User: The target is a bacterial glutaredoxin.

Target sequence: MPAAVSIYTTPWCPYCHRAKALLSRKGVSFDEINVEGRYDLRRWLSSTSGQDTVPQVFINNQPVGGYSDISNLDRSGKLDAKLSEPPPADLPALPR

Starting minibinder: MSREERLRKVELKLALLEKWPDGPGAKAFKRIARKVRRRERLSDDELAFMLERIEIVEEIEAQ

Predicted starting complex, target first:
């Protein structure tokens, strides 16, 4: 059972496109949340992820960072492991 | 590519890059873009930064 994956993006973000390409190359279905113009959602994202930028990736509702972070996880082999972790039962929906 | 050729590419693509302002380094991008418009000298790191953004945007547009 594959992990639940979410990515927070804006439309005009080059590294958001790279992050989605990486996840797609892994064969992962992911939920994309557009945060353009959403100050409430961006504030939550910054507080939760610890980073002020997009993209921000969540695996089983845990923040794993942006493109550079998931790229680093991929190079070390850790991304595949995280993507293979089954989601906990009753995983709550992330904000939209 | 020579340094001069790289700088010319940044100058040529600047308007395209400004359509893609979001993501990591957005503040640095704004600062460096202003330097390009004012014809101020870029450091090697600033030039490399802009070339990387060009590569990504060109990949997106090639789709």
């Amino acid at each position: 059972m594959p992990a639940a994956v979410s990515i927070y993006t804006t439309p005009w973000c080059p590294y958001c496109h790279r992050a989605k390409a990486l996840l797609s190359r892994k064969g992962v279905s992911f939920d994309e949340i557009n945060v353009e113009g959403r100050y409430d959602l961006r504030r939550w994202l910054s507080s939760t992820s610890g980073q002020d930028t997009v993209p921000q990736v969540f695996i089983n509702n845990q923040p794993v960072g942006g493109y550079s972070d998931i790229s680093n996880l991929d190079r070390s082999g850790k991304l595949d492991a995280k993507l293979s972790e089954p989601p906990p039962a009753d995983l709550p929906a992330l904000p939209r | 590519m020579s340094r001069e050729e790289r700088l010319r590419k940044v100058e040529l693509k600047l308007a395209l890059l400004e359509k893609w302002p979001d993501g990591p380094g957005a503040k640095a991008f704004k600062r460096i873009a202003r330097k390009v418009r004012r014809r101020e000298r870029l450091s090697d790191d600033e030039l490399a930064f802009m070339l990387e953004r060009i590569e990504i945007v060109e990949e997106i547009e090639a789709q």

Model: All structures and outcomes discussed here are computed predictions, not experimental measurements.

User: What happens with K19W and R53W in the starting binder?

Model: K19 grazes the target's W12, and R53 brushes its P14 and Y15. The pair is predicted to weaken binding greatly, so the starting design remains the reference, the best so far. The variant cannot be placed reliably on the target. Two bulky rings may be hard to accommodate, but their effects are not separated here.

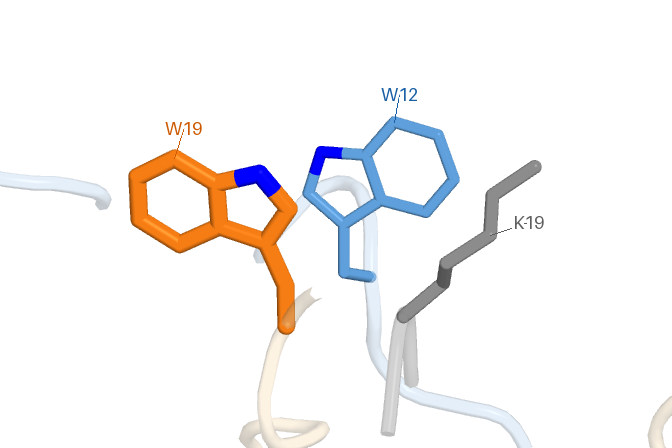
K19W is overlaid on the starting pose near target W12, with the old side chain gray, the new one orange and the target blue. Only one of the repeated predictions is pictured each time, with dashes for its possible hydrogen bonds; the text goes by what most predictions agree on, which may be fewer bonds.

User: What about W20Y with P21S?

Model: Both lie in a binder loop, where W20 rests against target W12, P14 and H17, and P21 just reaches W12. The modelled interface improves, and this variant becomes the reference. Y20 keeps the W12 and P14 contacts, while S21 forms a backbone hydrogen bond with W12. Elsewhere, binder D22 gains a salt bridge to target R42, and binder R53 replaces V57 against target P14. Removing proline may let the loop settle better, though the smaller ring at 20 could also contribute.

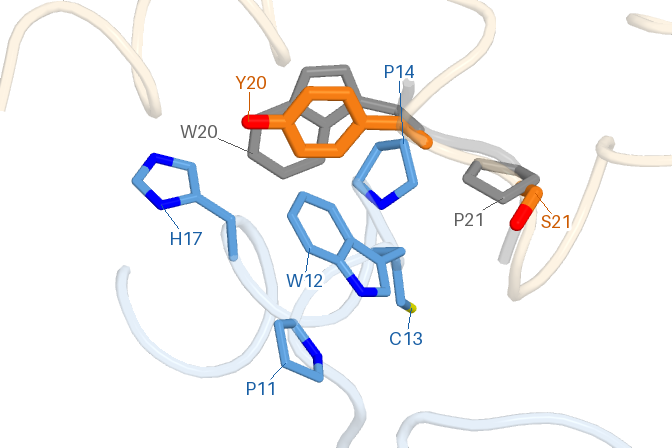
W20Y and P21S are shown with target P11, W12, C13, P14 and H17.

User: How do D22R and E52N fare?

Model: D22, in the loop, hydrogen-bonds to target T10 and the W12 backbone, touches C13 and pairs with R42. E52, in binder helix 3, hydrogen-bonds to target Y15. The mutations are expected to reduce affinity sharply, and no dependable binding mode emerges. Both remove an interacting carboxylate, so either could be responsible.

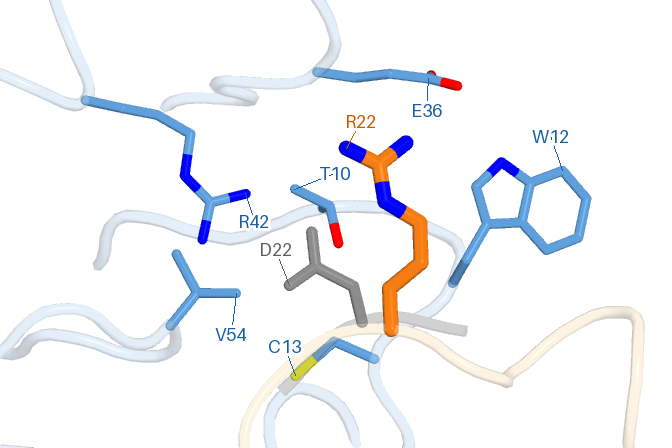
D22R is overlaid on the reference pose near target T10, W12, C13 and R42.

User: And E52L together with E59K?

Model: Along helix 3, E52 bonds to target Y15 and E59 forms a salt bridge with target R18. The modelled interface deteriorates severely, leaving the binder's position uncertain. Leucine's side chain cannot hydrogen-bond, and lysine would bring a positive charge toward R18; both are plausible costs.

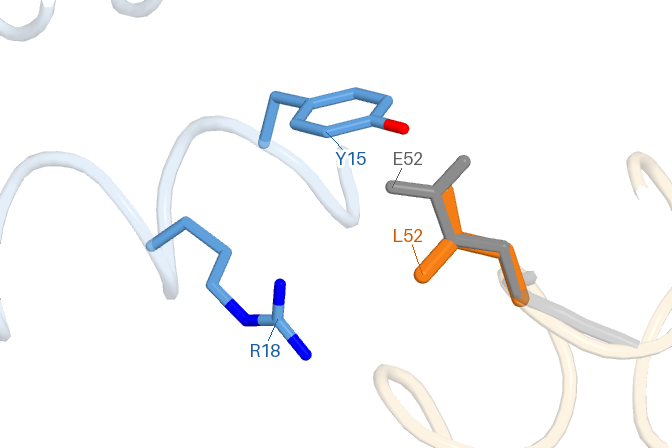
E52L is superimposed on the reference pose beside target Y15 and R18.

User: What does R53W do alone?

Model: R53, in helix 3, lies against target P14. On this reference, tryptophan is predicted to weaken binding substantially. W53 still touches P14, so the contacts do not explain the loss.

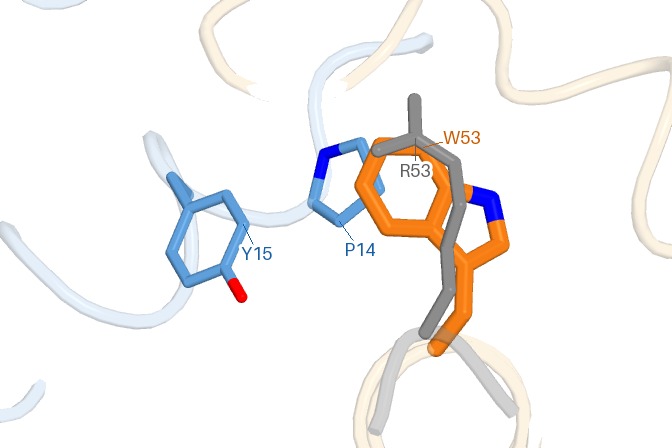
R53W appears beside target P14 and Y15.

User: And D22R alone?

Model: D22 ties the loop to target T10, W12, C13 and R42. Reversing its charge is expected to reduce affinity greatly, and the variant has no convincing docked position. Arginine probably forfeits the T10 hydrogen bond and is repelled by R42. This mutation could by itself account for the result of D22R with E52N.

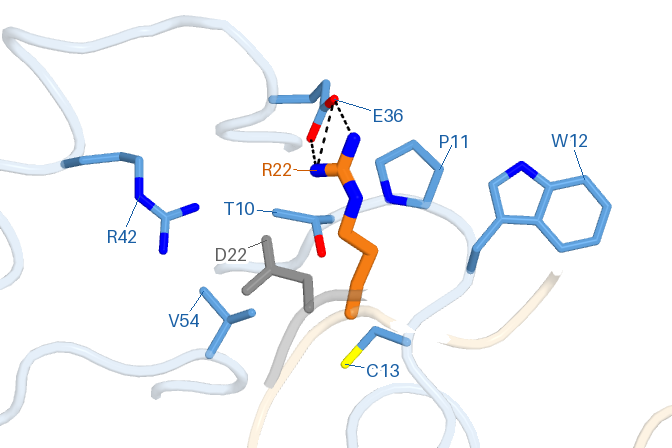
D22R is shown among target T10, W12, C13, E36 and R42.

User: What comes of A15E?

Model: A15, in binder helix 1, has no lasting contact with the target. Predicted binding is essentially unchanged, and the reference keeps alanine. Glutamate finds no steady partner either, which probably explains the tolerance.

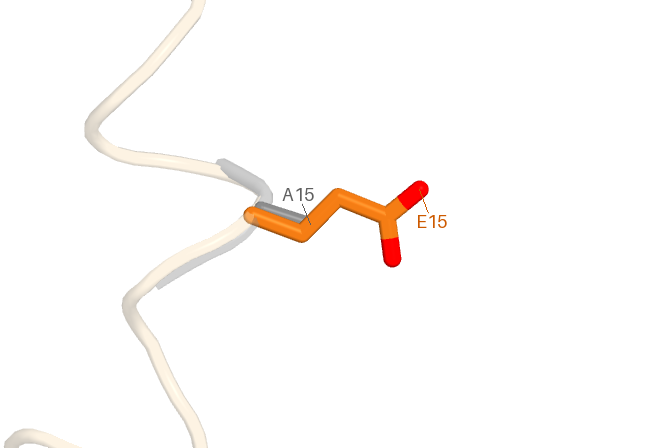
A15E is shown with no target residue close enough to draw.

User: Suppose D45R accompanies R53W?

Model: Both are in helix 3, where D45 makes no persistent target contact and R53 meets target P14. The modelled interface deteriorates markedly. R45 stays unengaged, while W53 touches target P14 and Y15. These contacts offer no explanation, but the outcome resembles R53W alone, so D45R appears to provide no rescue.

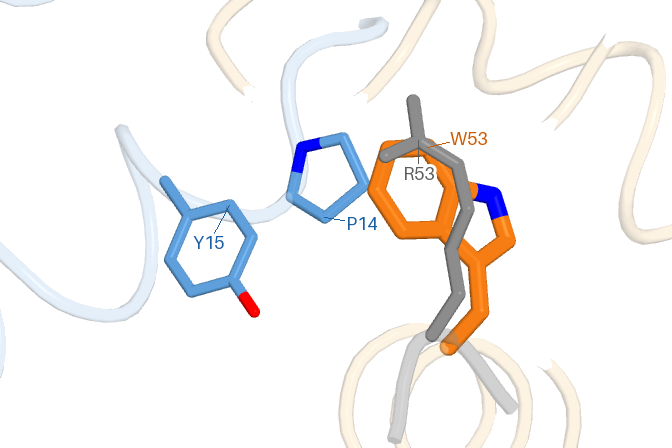
R53W is drawn with target P14 and Y15.

User: How about Y20W with R53F?

Model: Y20 sits against target W12 and P14, and R53 also meets P14. This combination is predicted to weaken binding considerably, with no trustworthy placement from which to read contacts. It undoes part of the earlier loop change and adds a ring at 53, and either might be costly.

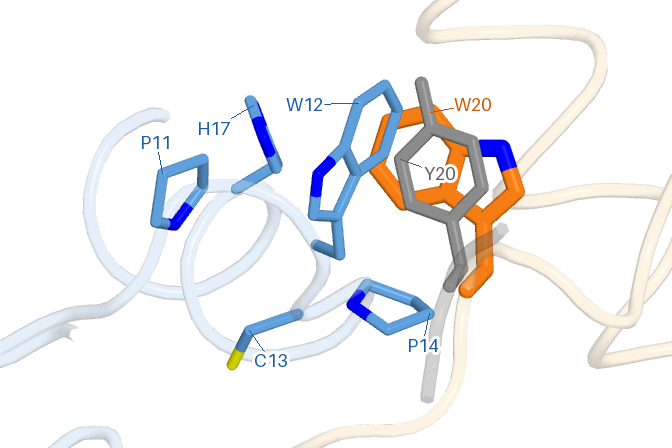
Y20W is shown near target W12, P14 and H17.

User: What do E59Y and I60L do?

Model: Toward the end of helix 3, E59 pairs with target R18 and I60 leans on target H17. Expected affinity is greatly reduced, and the binder's orientation is unresolved. Losing the salt bridge is a plausible cause, although leucine's different branching may also fit H17 less well.

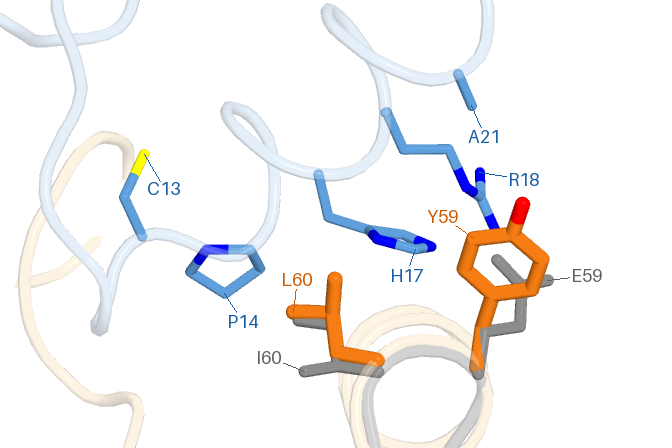
E59Y and I60L are laid onto the reference pose near target P14, H17 and R18.

User: And E55D with E59M?

Model: Both helix 3 glutamates form salt bridges with target R18. The modelled interface deteriorates drastically, and no reliable complex is predicted. Aspartate keeps the charge but shortens the reach, while methionine is neutral, so the pair may loosen the hold on R18.

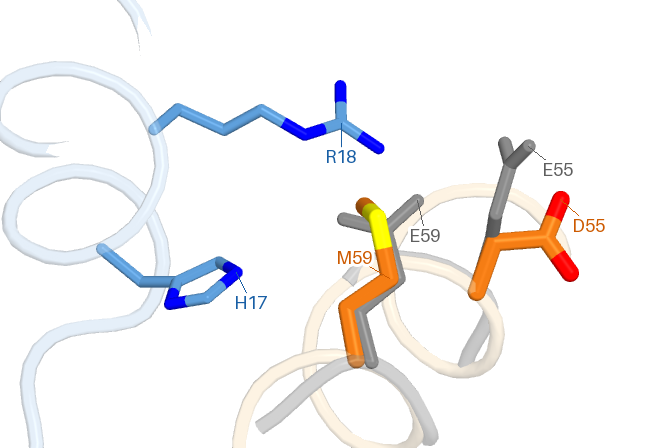
E55D and E59M are overlaid on the reference pose beside target H17 and R18.

User: What is the effect of G23L with E55M?

Model: G23, in the loop, lightly contacts target C13 and V54, and E55 pairs with target R18. Together the mutations are predicted to weaken binding severely. Where this variant would sit is unclear. Leucine might crowd the loop or restrict its backbone, and methionine gives up a charge pair, but neither effect is isolated.

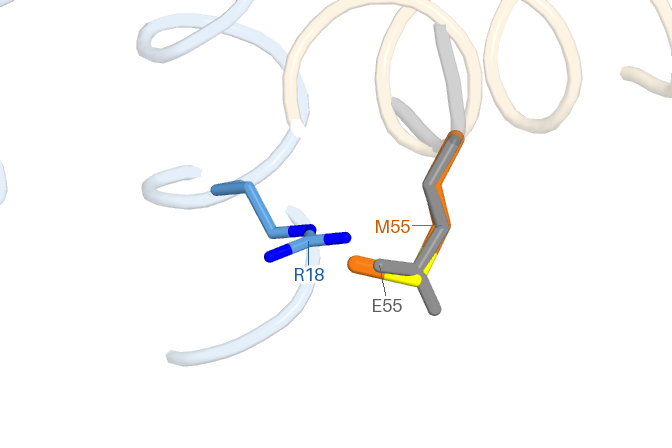
E55M is superimposed on the reference pose next to target R18.

User: What happens with L12R and P24E?

Model: L12, in binder helix 1, has no stable target contact, and the loop's P24 rests on target Y15. The pair is expected to enhance affinity, and both mutations enter the reference.

Binder R12 remains unengaged. E24 nestles against target Y15, P55, G66 and Y67, makes a backbone-to-backbone hydrogen bond with V54, and hydrogen-bonds to the backbones of Y67 and S68 and to the S68 side chain. Binder V57 regains target P14, while D22 loses its contact with target C13. P24E is the likelier contributor: glutamate has the backbone NH that proline lacks, and a carboxylate suits the free NH groups typical of a helix's first turn.

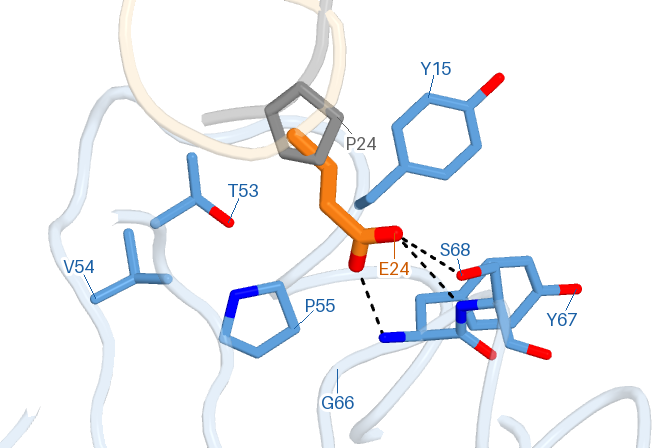
P24E is shown with target Y15, V54, P55, G66, Y67 and S68.

User: How do E52F and I56Q compare with that reference?

Model: E52 hydrogen-bonds to and touches target Y15 and pairs with R18. I56, also in helix 3, fits against target P14, Y15, H17 and R18. Here the modelled interface deteriorates greatly. F52 touches Y15 and R18 without the polar bonds, and Q56 no longer reaches H17. Binder E55 loses its R18 salt bridge, and I60 replaces V57 against target P14. Poorer charge pairing and a polar amide in a site suited to a hydrophobic residue may both contribute.

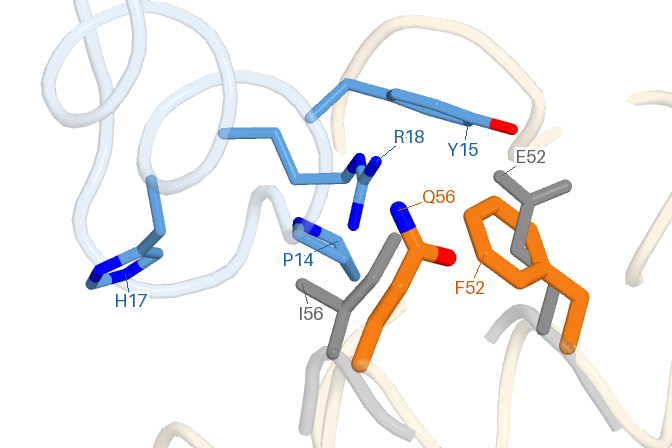
E52F and I56Q appear with target P14, Y15, H17 and R18.

User: What about L7E with E24P?

Model: L7, in helix 1, has no regular target partner, whereas E24 bonds to target V54, Y67 and S68 and touches Y15, P55 and G66. The variant is predicted to weaken binding, so the reference stands. P24 retains only Y15. Binder K19 and V57 lose target W12 and P14, respectively, and D22 regains target C13. Since binder R12 is still present, this supports E24 as the source of the earlier gain, although L7E could have its own cost.

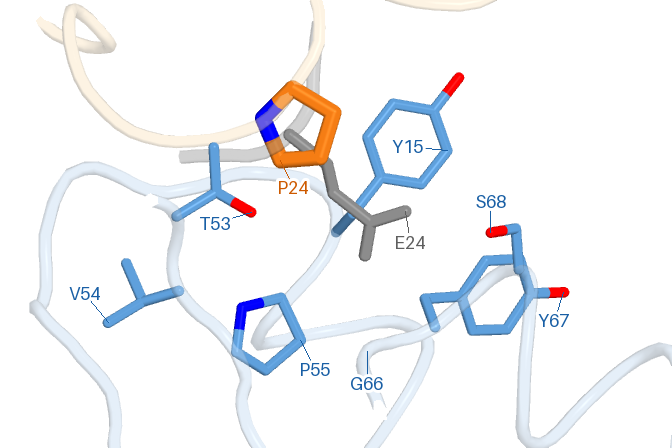
E24P is drawn near target Y15, V54, Y67 and S68.

User: And R53W on the current reference?

Model: R53 again lies against target P14. The mutation is predicted to strengthen binding and is carried forward. W53 covers both P14 and Y15, while binder E24 and V57 lose contact with target G66 and P14, respectively.

The same mutation is strongly unfavorable on the reference lacking R12 and E24. Perhaps E24 anchors the binder so that the ring can be used well. That is an inference, since W53 also reaches both residues in the unfavorable variant with D45R.

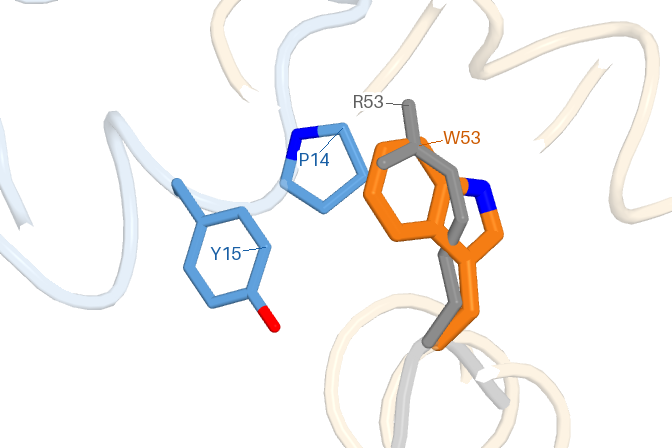
R53W is shown next to target P14 and Y15.

User: Which design is best overall?

Model: The one carrying L12R, W20Y, P21S, P24E and R53W. Its interface is modelled with confidence, and its predicted binding is far stronger than the starting design's.

Final sequence: MSREERLRKVERKLALLEKYSDGEGAKAFKRIARKVRRRERLSDDELAFMLEWIEIVEEIEAQ

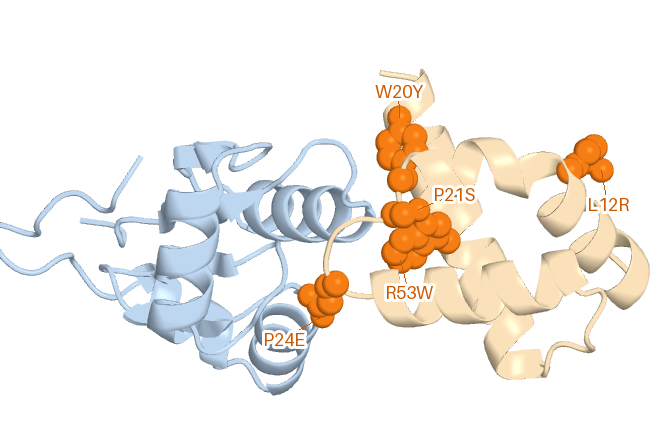
The whole final complex shows the target in pale blue, the binder in pale orange and the side chains that differ from the start as orange spheres.

User: What does this target want from a binder?

Model: The predictions favor a loop with two acidic anchors: D22 for target T10 and R42, and E24 for target Y67 and S68. Their backbones also bond to target W12 and V54, while the binder's aromatic Y20 lies against target W12 and P14.

On helix 3, they favor glutamates at 52, 55 and 59 around target Y15 and R18, hydrophobic I56 across target P14, Y15, H17 and R18, and I60 against H17. These preferences come from paired mutations, so individual contributions are uncertain. Tryptophan at 53 is favored only with R12 and E24 in place, which makes a rejected mutation worth revisiting once the interface changes.

The predictions argue against arginine at 22, a return to proline at 24, and combinations that strip acidic side chains from around target R18 and Y15.